Fitting a nanobody to a YdhG-like domain-containing protein

A surface that mixes charged, polar and oily groups sets a binder two tasks: it must cover the oily ones, and it must compensate any polar group that it takes away from water. The site considered here, on a YdhG-like domain-containing protein from Microbacteriaceae, is such a surface, with an acidic helix alongside strands that carry valine, proline and methionine.

The target sequence is: MAHEVSDYLETLTEPTRGRIAALYDEVRRLAPEATEGVSYGMPSLLYRGKGLFSVMSTKKHIGVYPHGNLGELATDVTEAGLGSTTGAIHLREGDMLPPELLARFVERRIAQIDEAR

The starting nanobody sequence is: QVQLVESGGGVVQPGRSLRLSCAASGFTISIYIMGWYRQAPGKQRELVASIGEPFDSINYADSVKGRFTISRDNSKNTMYLQMNSLKPEDTAVYYCAKLEISDSSSRFYWGQGTQVTVSS

Folding the sequences together gives this model.
């Protein structure tokens, strides 16, 4: 049984552990077939062996990596008041990734993976 | 061969300080998540502090914030836990741990533990 995300969570303390766990739990709800693994050196949820979703703690923020670059959704991230890079969403203390935006990233990534087959 | 050897535990009075060391061999501590965990009698093991993620994150349990400091000296391949203002509830066996995450698995490696006892 893969447990890379679960093991990573055991190195974190609250409130960061709970914030990251909640993001992974929501992605599991959206993609129940996802498995734990590694993508780009990060603990990750995988869909059909490809990186679906990764979240890690950093010194400045929680980094959310929905994979496949932010693309067209980058504007929605900015409109939600969140910082970002080409491939990452930044959650500072008090920031929240809107659940509907998270769902759009997950659904987009699943479609990208399925279409590349 | 991965080895983690804790030292620096002992018996101290409340309010005093101890510094724990975790000497690592068989790997380079700077590129892994490392942590201090503790287990008090009759309790589950709990995370005390962690250091070293892709972005050098440091985490502390609420019960030790402001009193404990985790650090590492990469040139000596050693991690430390400075424990100030010790309280009886800090009494536990303290374990050094390494989390290894690879392409196909993850695994914790544990030291043998060092006893810290805080009592009058």
């Amino acid at each position: 049984m893969a447990h890379e995300v679960s093991d990573y969570l055991e190195t974190l303390t609250e409130p960061t552990r709970g914030r990251i766990a909640a993001l992974y739990d929501e992605v599991r709800r959206l993609a129940p077939e996802a498995t734990e693994g590694v993508s780009y050196g990060m603990p990750s949820l995988l869909y059909r062996g490809k990186g679906l979703f990764s979240v890690m703690s950093t010194k400045k923020h929680i980094g959310v990596y929905p994979h496949g670059n932010l693309g067209e959704l980058a504007t929605d991230v900015t409109e939600a008041g969140l910082g970002s890079t080409t491939g990452a969403i930044h959650l500072r203390e008090g920031d929240m990734l809107p659940p509907e935006l998270l769902a759009r990233f997950v659904e987009r990534r699943i479609a990208q993976i399925d279409e590349a087959r | 061969q991965v080895q983690l050897v804790e030292s620096g535990g002992g018996v101290v009075q409340p309010g005093r300080s101890l510094r724990l060391s975790c000497a690592a061999s068989g790997f380079t501590i700077s590129i892994y998540i490392m942590g201090w965990y503790r287990q008090a009698p009759g309790k589950q093991r709990e995370l005390v502090a962690s250091i070293g993620e892709p972005f050098d994150s440091i985490n502390y349990a609420d019960s030790v914030k402001g009193r404990f400091t985790i650090s590492r000296d990469n040139s000596k391949n050693t991690m430390y836990l400075q424990m100030n203002s010790l309280k009886p509830e800090d009494t536990a066996v303290y374990y050094c741990a390494k989390l290894e995450i690879s392409d196909s698995s993850s695994r914790f490696y544990w030291g043998q533990g060092t006893q810290v006892t805080v009592s009058s």

All structures and binding outcomes here come from computation, not from measurement. Each trial makes one edit to the baseline, meaning the best design so far, and is judged against it. Edits always refer to the nanobody, whose three binding loops are called CDR1, CDR2 and CDR3.

Trial 1 makes the edit L99A, shortening a leucine in CDR3. The starting design has no reliable placement on the target, so none of its residues can be assigned contacts. Predicted affinity falls. The variant is no easier to place, which leaves the cost of the smaller side chain without a structural explanation.

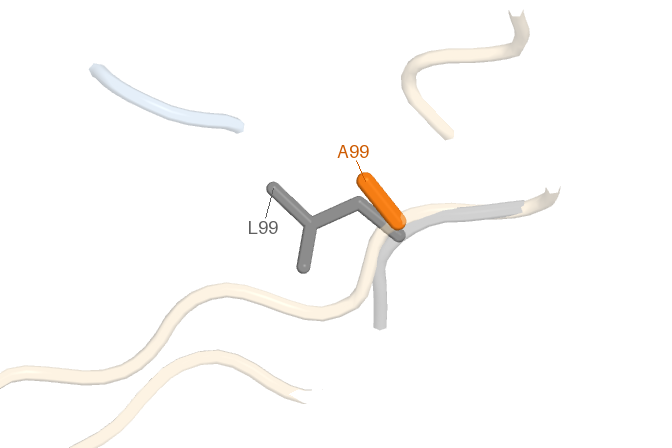
L99A, with the old binder laid onto the new pose and no target residue within drawing range; close-ups show old side chains in gray, new ones in orange and target residues in blue. Only one of the repeated predictions is pictured each time, with dashes for its possible hydrogen bonds; the description keeps to bonds found in a majority of the models.

Trial 2, S50Y, puts a large aromatic ring in place of a CDR2 serine whose partners are unknown. The edit is predicted to diminish binding. The position of the nanobody remains uncertain, so no particular contact can be blamed.

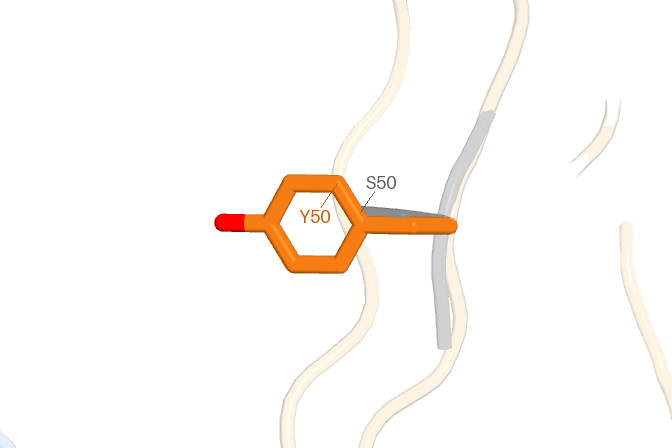
S50Y, with the old binder laid onto the new pose and no target residue near enough to draw.

In trial 3, S106I exchanges a CDR3 serine, also without assigned contacts, for a branched hydrocarbon. Predicted affinity drops. Isoleucine cannot make the hydrogen bonds of a hydroxyl group, but without a dependable complex this is only a possible reason.

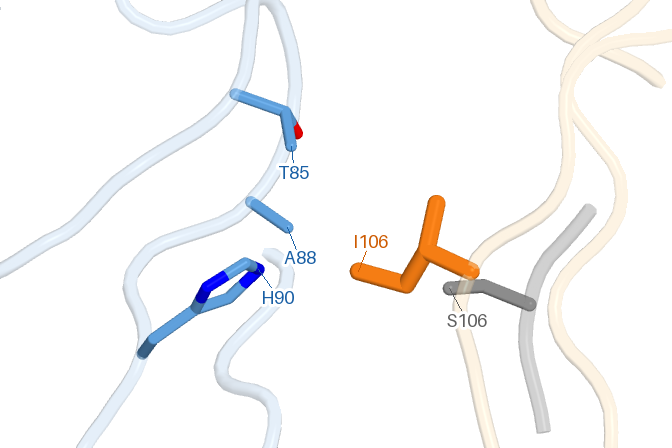
S106I near target T85, A88 and H90, with the old binder laid onto the new pose.

Trial 4 enlarges another unplaced CDR3 residue with I101W. Modelled binding weakens. The added hydrophobic bulk does not settle the nanobody on the target, and there are no trustworthy contacts to interpret.

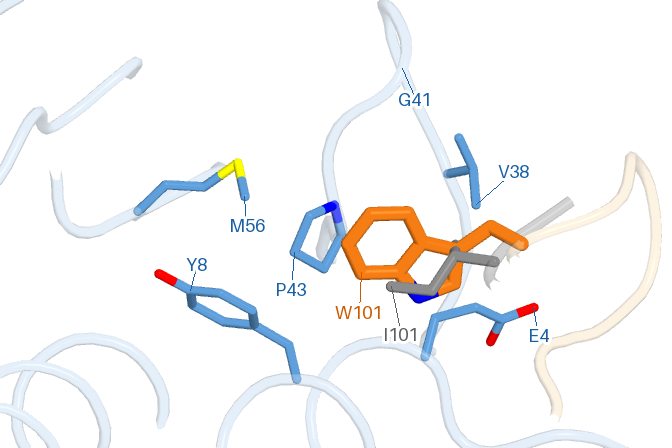
I101W among target E4, Y8, V38, G41, P43 and M56.

Trial 5 returns to the CDR2 serine, still without known partners, and gives it a polar ring through S50H. Predicted affinity falls, and the starting design remains the baseline. The placement is again uncertain, although the results for tyrosine and histidine together suggest that position 50 has little room for a ring.

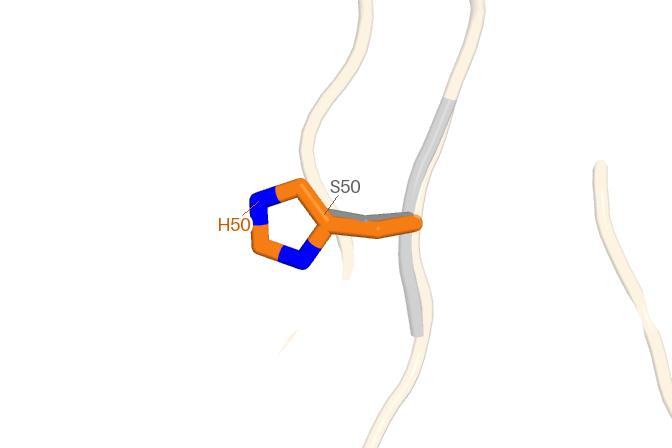
S50H, with the old binder laid onto the new pose and no target residue close enough to show.

Trial 6, D103G, removes an acidic CDR3 side chain whose surroundings are likewise undefined. The edit is predicted to boost binding and enters the baseline. The nanobody can now be placed, yet G103 only grazes target V38, so direct contact hardly explains the gain. Removing a negative charge may ease the approach to the acidic helix, or glycine may allow a bend in the loop that aspartate resists.

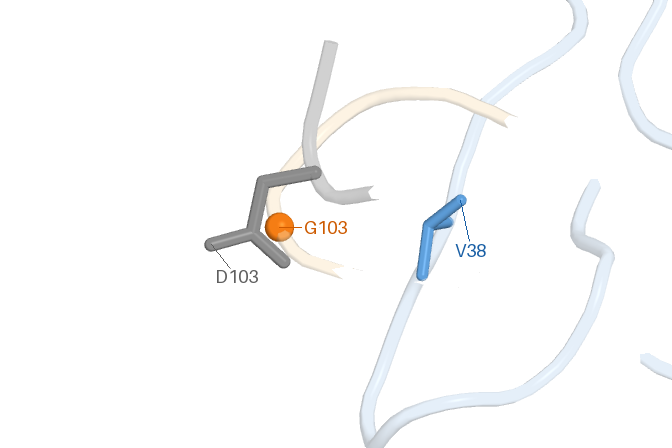
D103G beside target V38.

In trial 7, G52Y adds an aromatic side chain to a CDR2 glycine that has no consistent contact with the target. Predicted affinity rises sharply, and the edit is carried forward. Y52 lies against target M56, on a strand, and aromatic rings generally pair well with methionine's polarizable sulfur. Nearby, binder F55 gains contact with target M42, while binder D56 settles against target K59 and forms a hydrogen bond with it, backbone to backbone. Binder S57 loses contact with target T58, and binder S105 its hydrogen bond to target E4. The benefit probably combines the new ring contact with a better seating of CDR2.

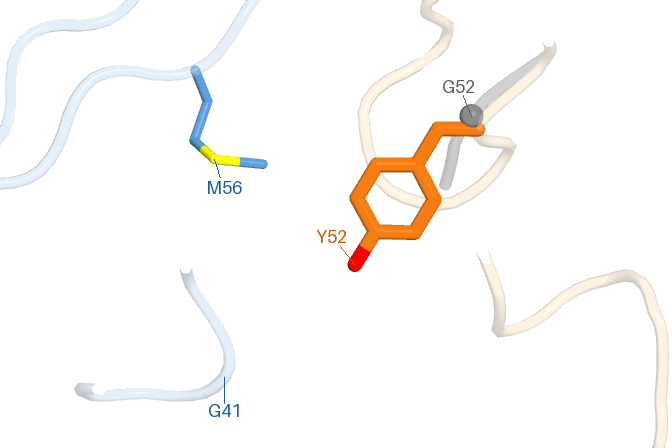
G52Y with target G41 and M56.

Trial 8 makes the CDR2 edit F55L. The phenylalanine touches target M42, M56, T58 and Y65, and its backbone forms a hydrogen bond with that of target K59. Computed binding strengthens, so leucine joins D103G and G52Y in the baseline. L55 keeps the backbone bond and the contacts with M56 and T58, but gives up M42 and Y65. These losses do not explain a gain, though the smaller side chain may fit against the strand with less strain.

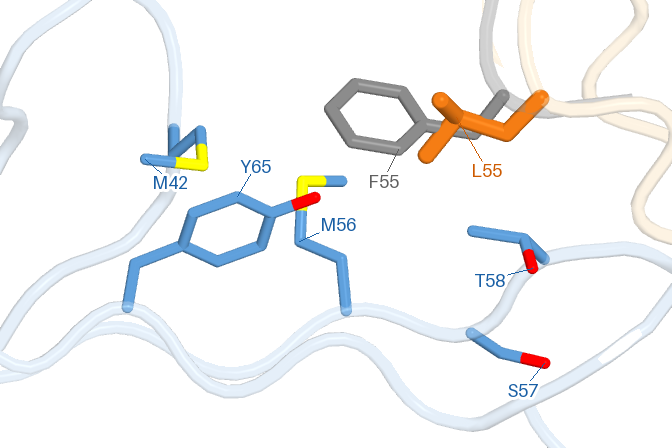
F55L with target M42, M56, S57, T58 and Y65.

Trial 9, Y52D, replaces the ring resting on target M56 with a short acid. Predicted affinity falls steeply. D52 scarcely reaches the methionine, and two hydrogen bonds disappear, from binder S57 to target S57 and from binder S106 to target H3. A carboxylate prefers water and probably offers a poor cover for this nonpolar spot.

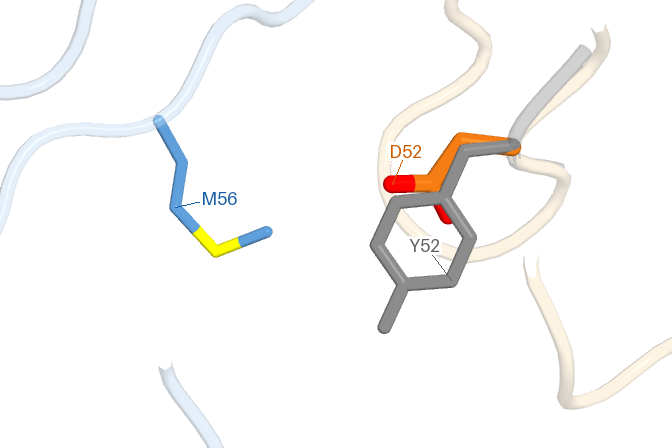
Y52D beside target M56.

In trial 10, L99D alters a CDR3 leucine that, in the present baseline, lies against D7 and T11 of the target helix. The edit is predicted to diminish binding greatly, and the nanobody no longer has a reliable placement. Aspartate would both remove nonpolar surface and bring a negative charge near target D7. The earlier result with alanine suggests that leucine's bulk matters even apart from charge.

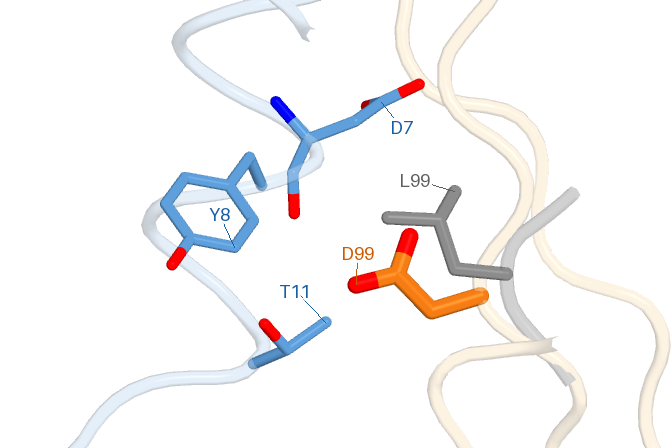
L99D with target D7, Y8 and T11, the variant being laid onto the earlier design's pose.

Trial 11 introduces a positive charge into CDR3 with F108K. The phenylalanine spans target D7, E10 and T11 on the helix. Predicted affinity drops by a wide margin. K108 does form a salt bridge with target E10, and binder I101 gains contact with target M42, but the ring's packing is gone, as is the hydrogen bond between the two chains' S57 residues. A salt bridge must repay the cost of taking water from both charges, and here it apparently cannot replace a broad, flat contact.

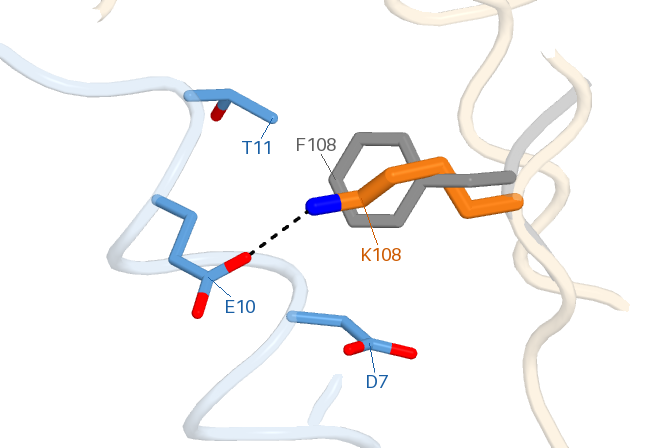
F108K with target D7, E10 and T11.

Trial 12, S106H, changes a CDR3 serine that forms hydrogen bonds with target H3 and D7 and rests against target E4. Modelled binding is much weaker. Histidine keeps the E4 contact but makes neither bond. Binder I101 also parts from target V38, and the bond between the S57 residues is lost. A small hydroxyl-bearing side chain seems to suit the start of the helix, a reading that also fits the result for isoleucine.

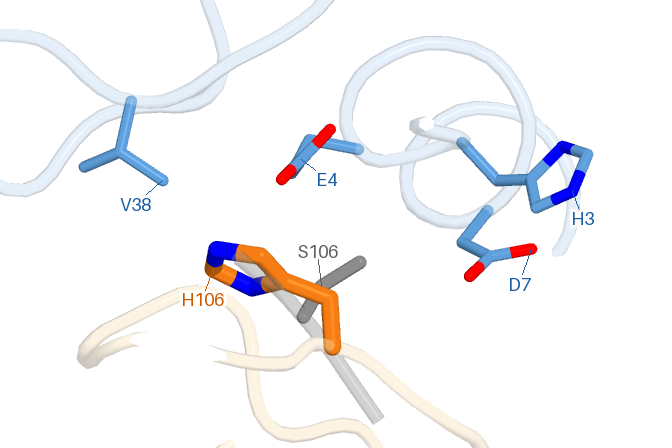
S106H with target H3, E4, D7 and V38.

In trial 13, S104N places an amide on CDR3 where serine only brushes target E4, G37 and V38. Predicted affinity is essentially unchanged, and the baseline keeps its serine. N104 makes similarly faint contact with E4 and V38, as expected of a position at the rim of the interface.

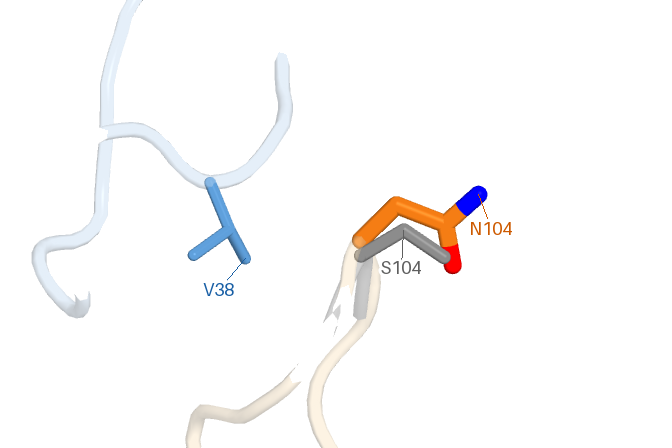
S104N beside target V38.

Trial 14 makes the edit I101P, at a CDR3 isoleucine nestled against the target's strand residues V38 and P43. A large fall in predicted affinity follows. Proline retains only a glancing contact with V38, and binder S106 loses its bond to target H3, although binder S50 gains packing against target T11. Proline has less reach and restricts the backbone, which may distort the loop. Since tryptophan also lowers predicted affinity in the starting design, shape seems to matter here beyond hydrophobicity alone.

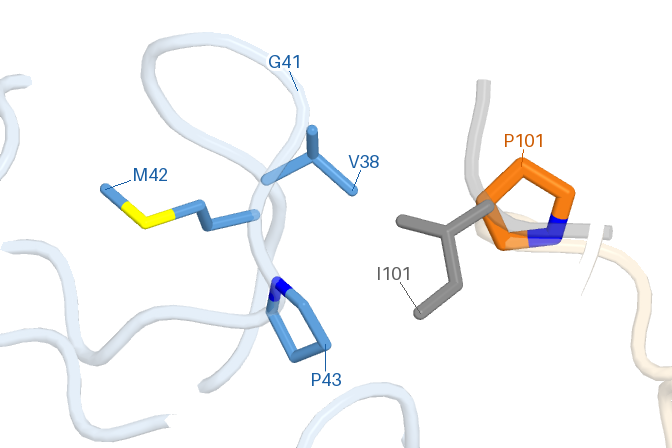
I101P with target V38, G41, M42 and P43.

Trial 15, Y52L, offers target M56 an aliphatic partner in place of the tyrosine that lies against it. The edit is predicted to diminish binding severely. L52 hardly meets the methionine, and the bond between the S57 residues is lost, while binder S50 gains packing against target T11. With glycine, aspartate and leucine all well behind tyrosine, the likely requirement is the reach and flat face of a ring.

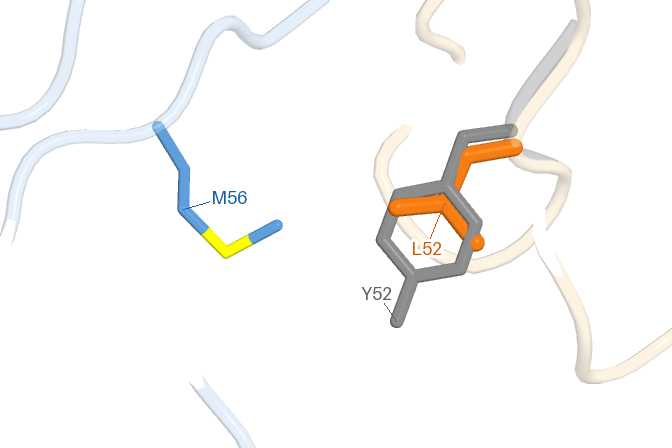
Y52L beside target M56.

In trial 16, S104F puts an aromatic ring on the position that skims target E4, G37 and V38. Computed binding holds about level, and the edit is not kept. F104 makes only marginal contact with E4 and V38, so its ring probably buries little surface. Hydrogen bonds from binder D56 to target K59 and between the S57 residues vanish without evident cost, which cautions against blaming earlier falls on the latter bond alone.

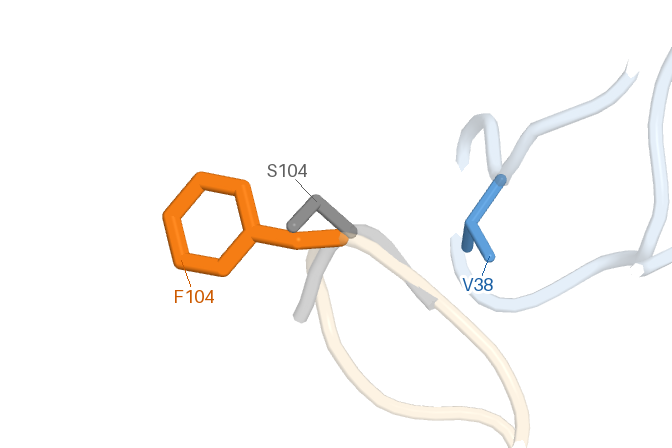
S104F beside target V38.

Trial 17, S105T, adds a methyl group to the next serine in CDR3, which lightly touches target E4 and V38. Predicted affinity stays about the same, and the baseline stands. T105 forms a hydrogen bond with E4, while the bond between the S57 residues is lost. The two changes may cancel, or each may be worth little where water competes for the same groups.

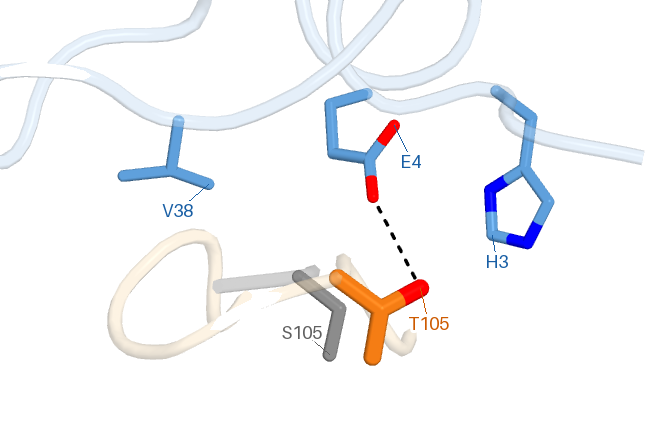
S105T with target H3, E4 and V38.

Trial 18 tries a long, flexible side chain with S104M, at the serine that borders target E4, G37 and V38. No appreciable change in binding is predicted, so serine stays. Methionine grazes the same three residues. Three chemically different replacements with the same result suggest that this side chain faces mostly solvent.

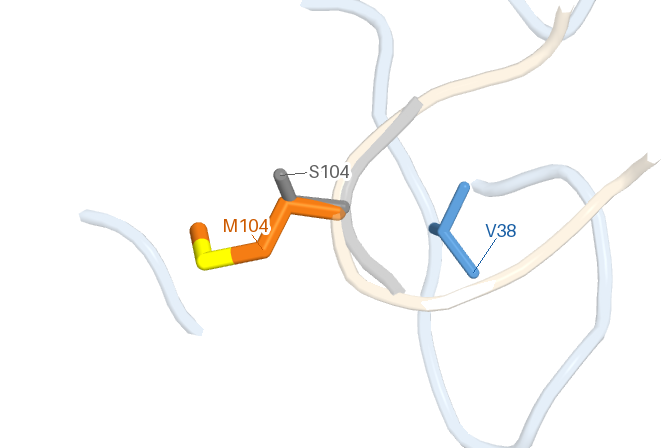
S104M beside target V38.

In trial 19, S57L replaces the CDR2 serine that forms a hydrogen bond with target S57 and, in this baseline, touches target T58. Predicted affinity falls. Leucine rests against target S57 without the bond, and the interface rearranges. Binder D56 trades its backbone bond with target K59 for a salt bridge, binder I101 meets target Y8, and binder S105 bonds to target E4. Meanwhile binder Y52 leaves target M56, and binder N59 leaves target L12. The larger side chain probably displaces CDR2, and the new contacts appear not to repay the loss.

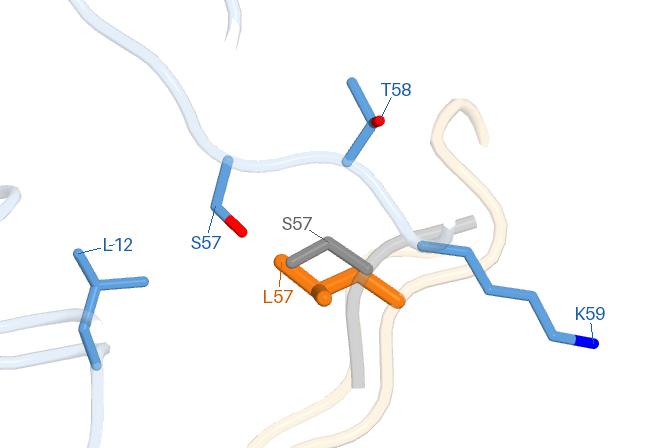
S57L with target L12, S57, T58 and K59.

The best design of the series is therefore the baseline set in trial 8, carrying D103G, G52Y and F55L. Its predicted binding is far stronger than that of the start, and its interface is modelled with confidence.

Its sequence is: QVQLVESGGGVVQPGRSLRLSCAASGFTISIYIMGWYRQAPGKQRELVASIYEPLDSINYADSVKGRFTISRDNSKNTMYLQMNSLKPEDTAVYYCAKLEISGSSSRFYWGQGTQVTVSS

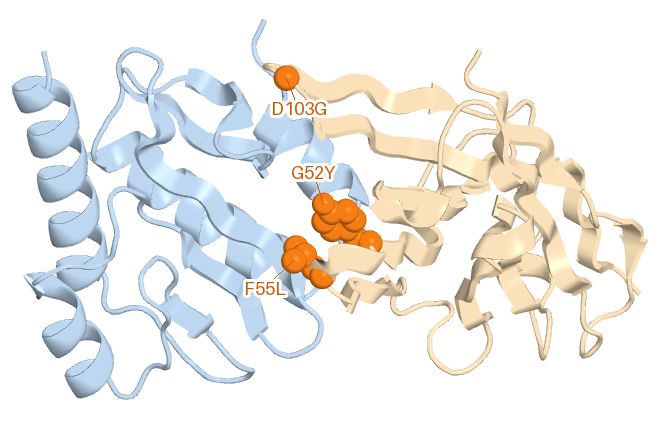
The whole final complex, with the target in pale blue, the binder in pale orange and the side chains that differ from the start as orange spheres.

Against the target's strands, the predictions favor nonpolar side chains of well-matched size: an aromatic ring at binder position 52 for target M56, leucine at 55 for target M56 and T58, and isoleucine at 101 for target V38 and P43. Backbone hydrogen bonds from binder L55 and D56 to target K59 accompany this packing, and a small serine is preferred at binder position 57.

Along the acidic helix, they favor binder L99 and F108 lying over target D7 and T11, with a small hydroxyl at binder position 106 bonding to target H3 and D7. Binder S50, which bonds to the backbone of target T11, is also best left small. Binder I33 in CDR1, N59 in CDR2 and the framework residues Y37, L47 and Y60 add contacts with the helix and the loop after it, though no trial tests them.

Glycine is favored over aspartate at binder position 103, whereas 104 and 105 tolerate the replacements tried without benefit. The predictions argue against acids at binder positions 52 and 99, smaller side chains at either, lysine at 108, proline or tryptophan at 101, and added bulk at 50, 57 or 106.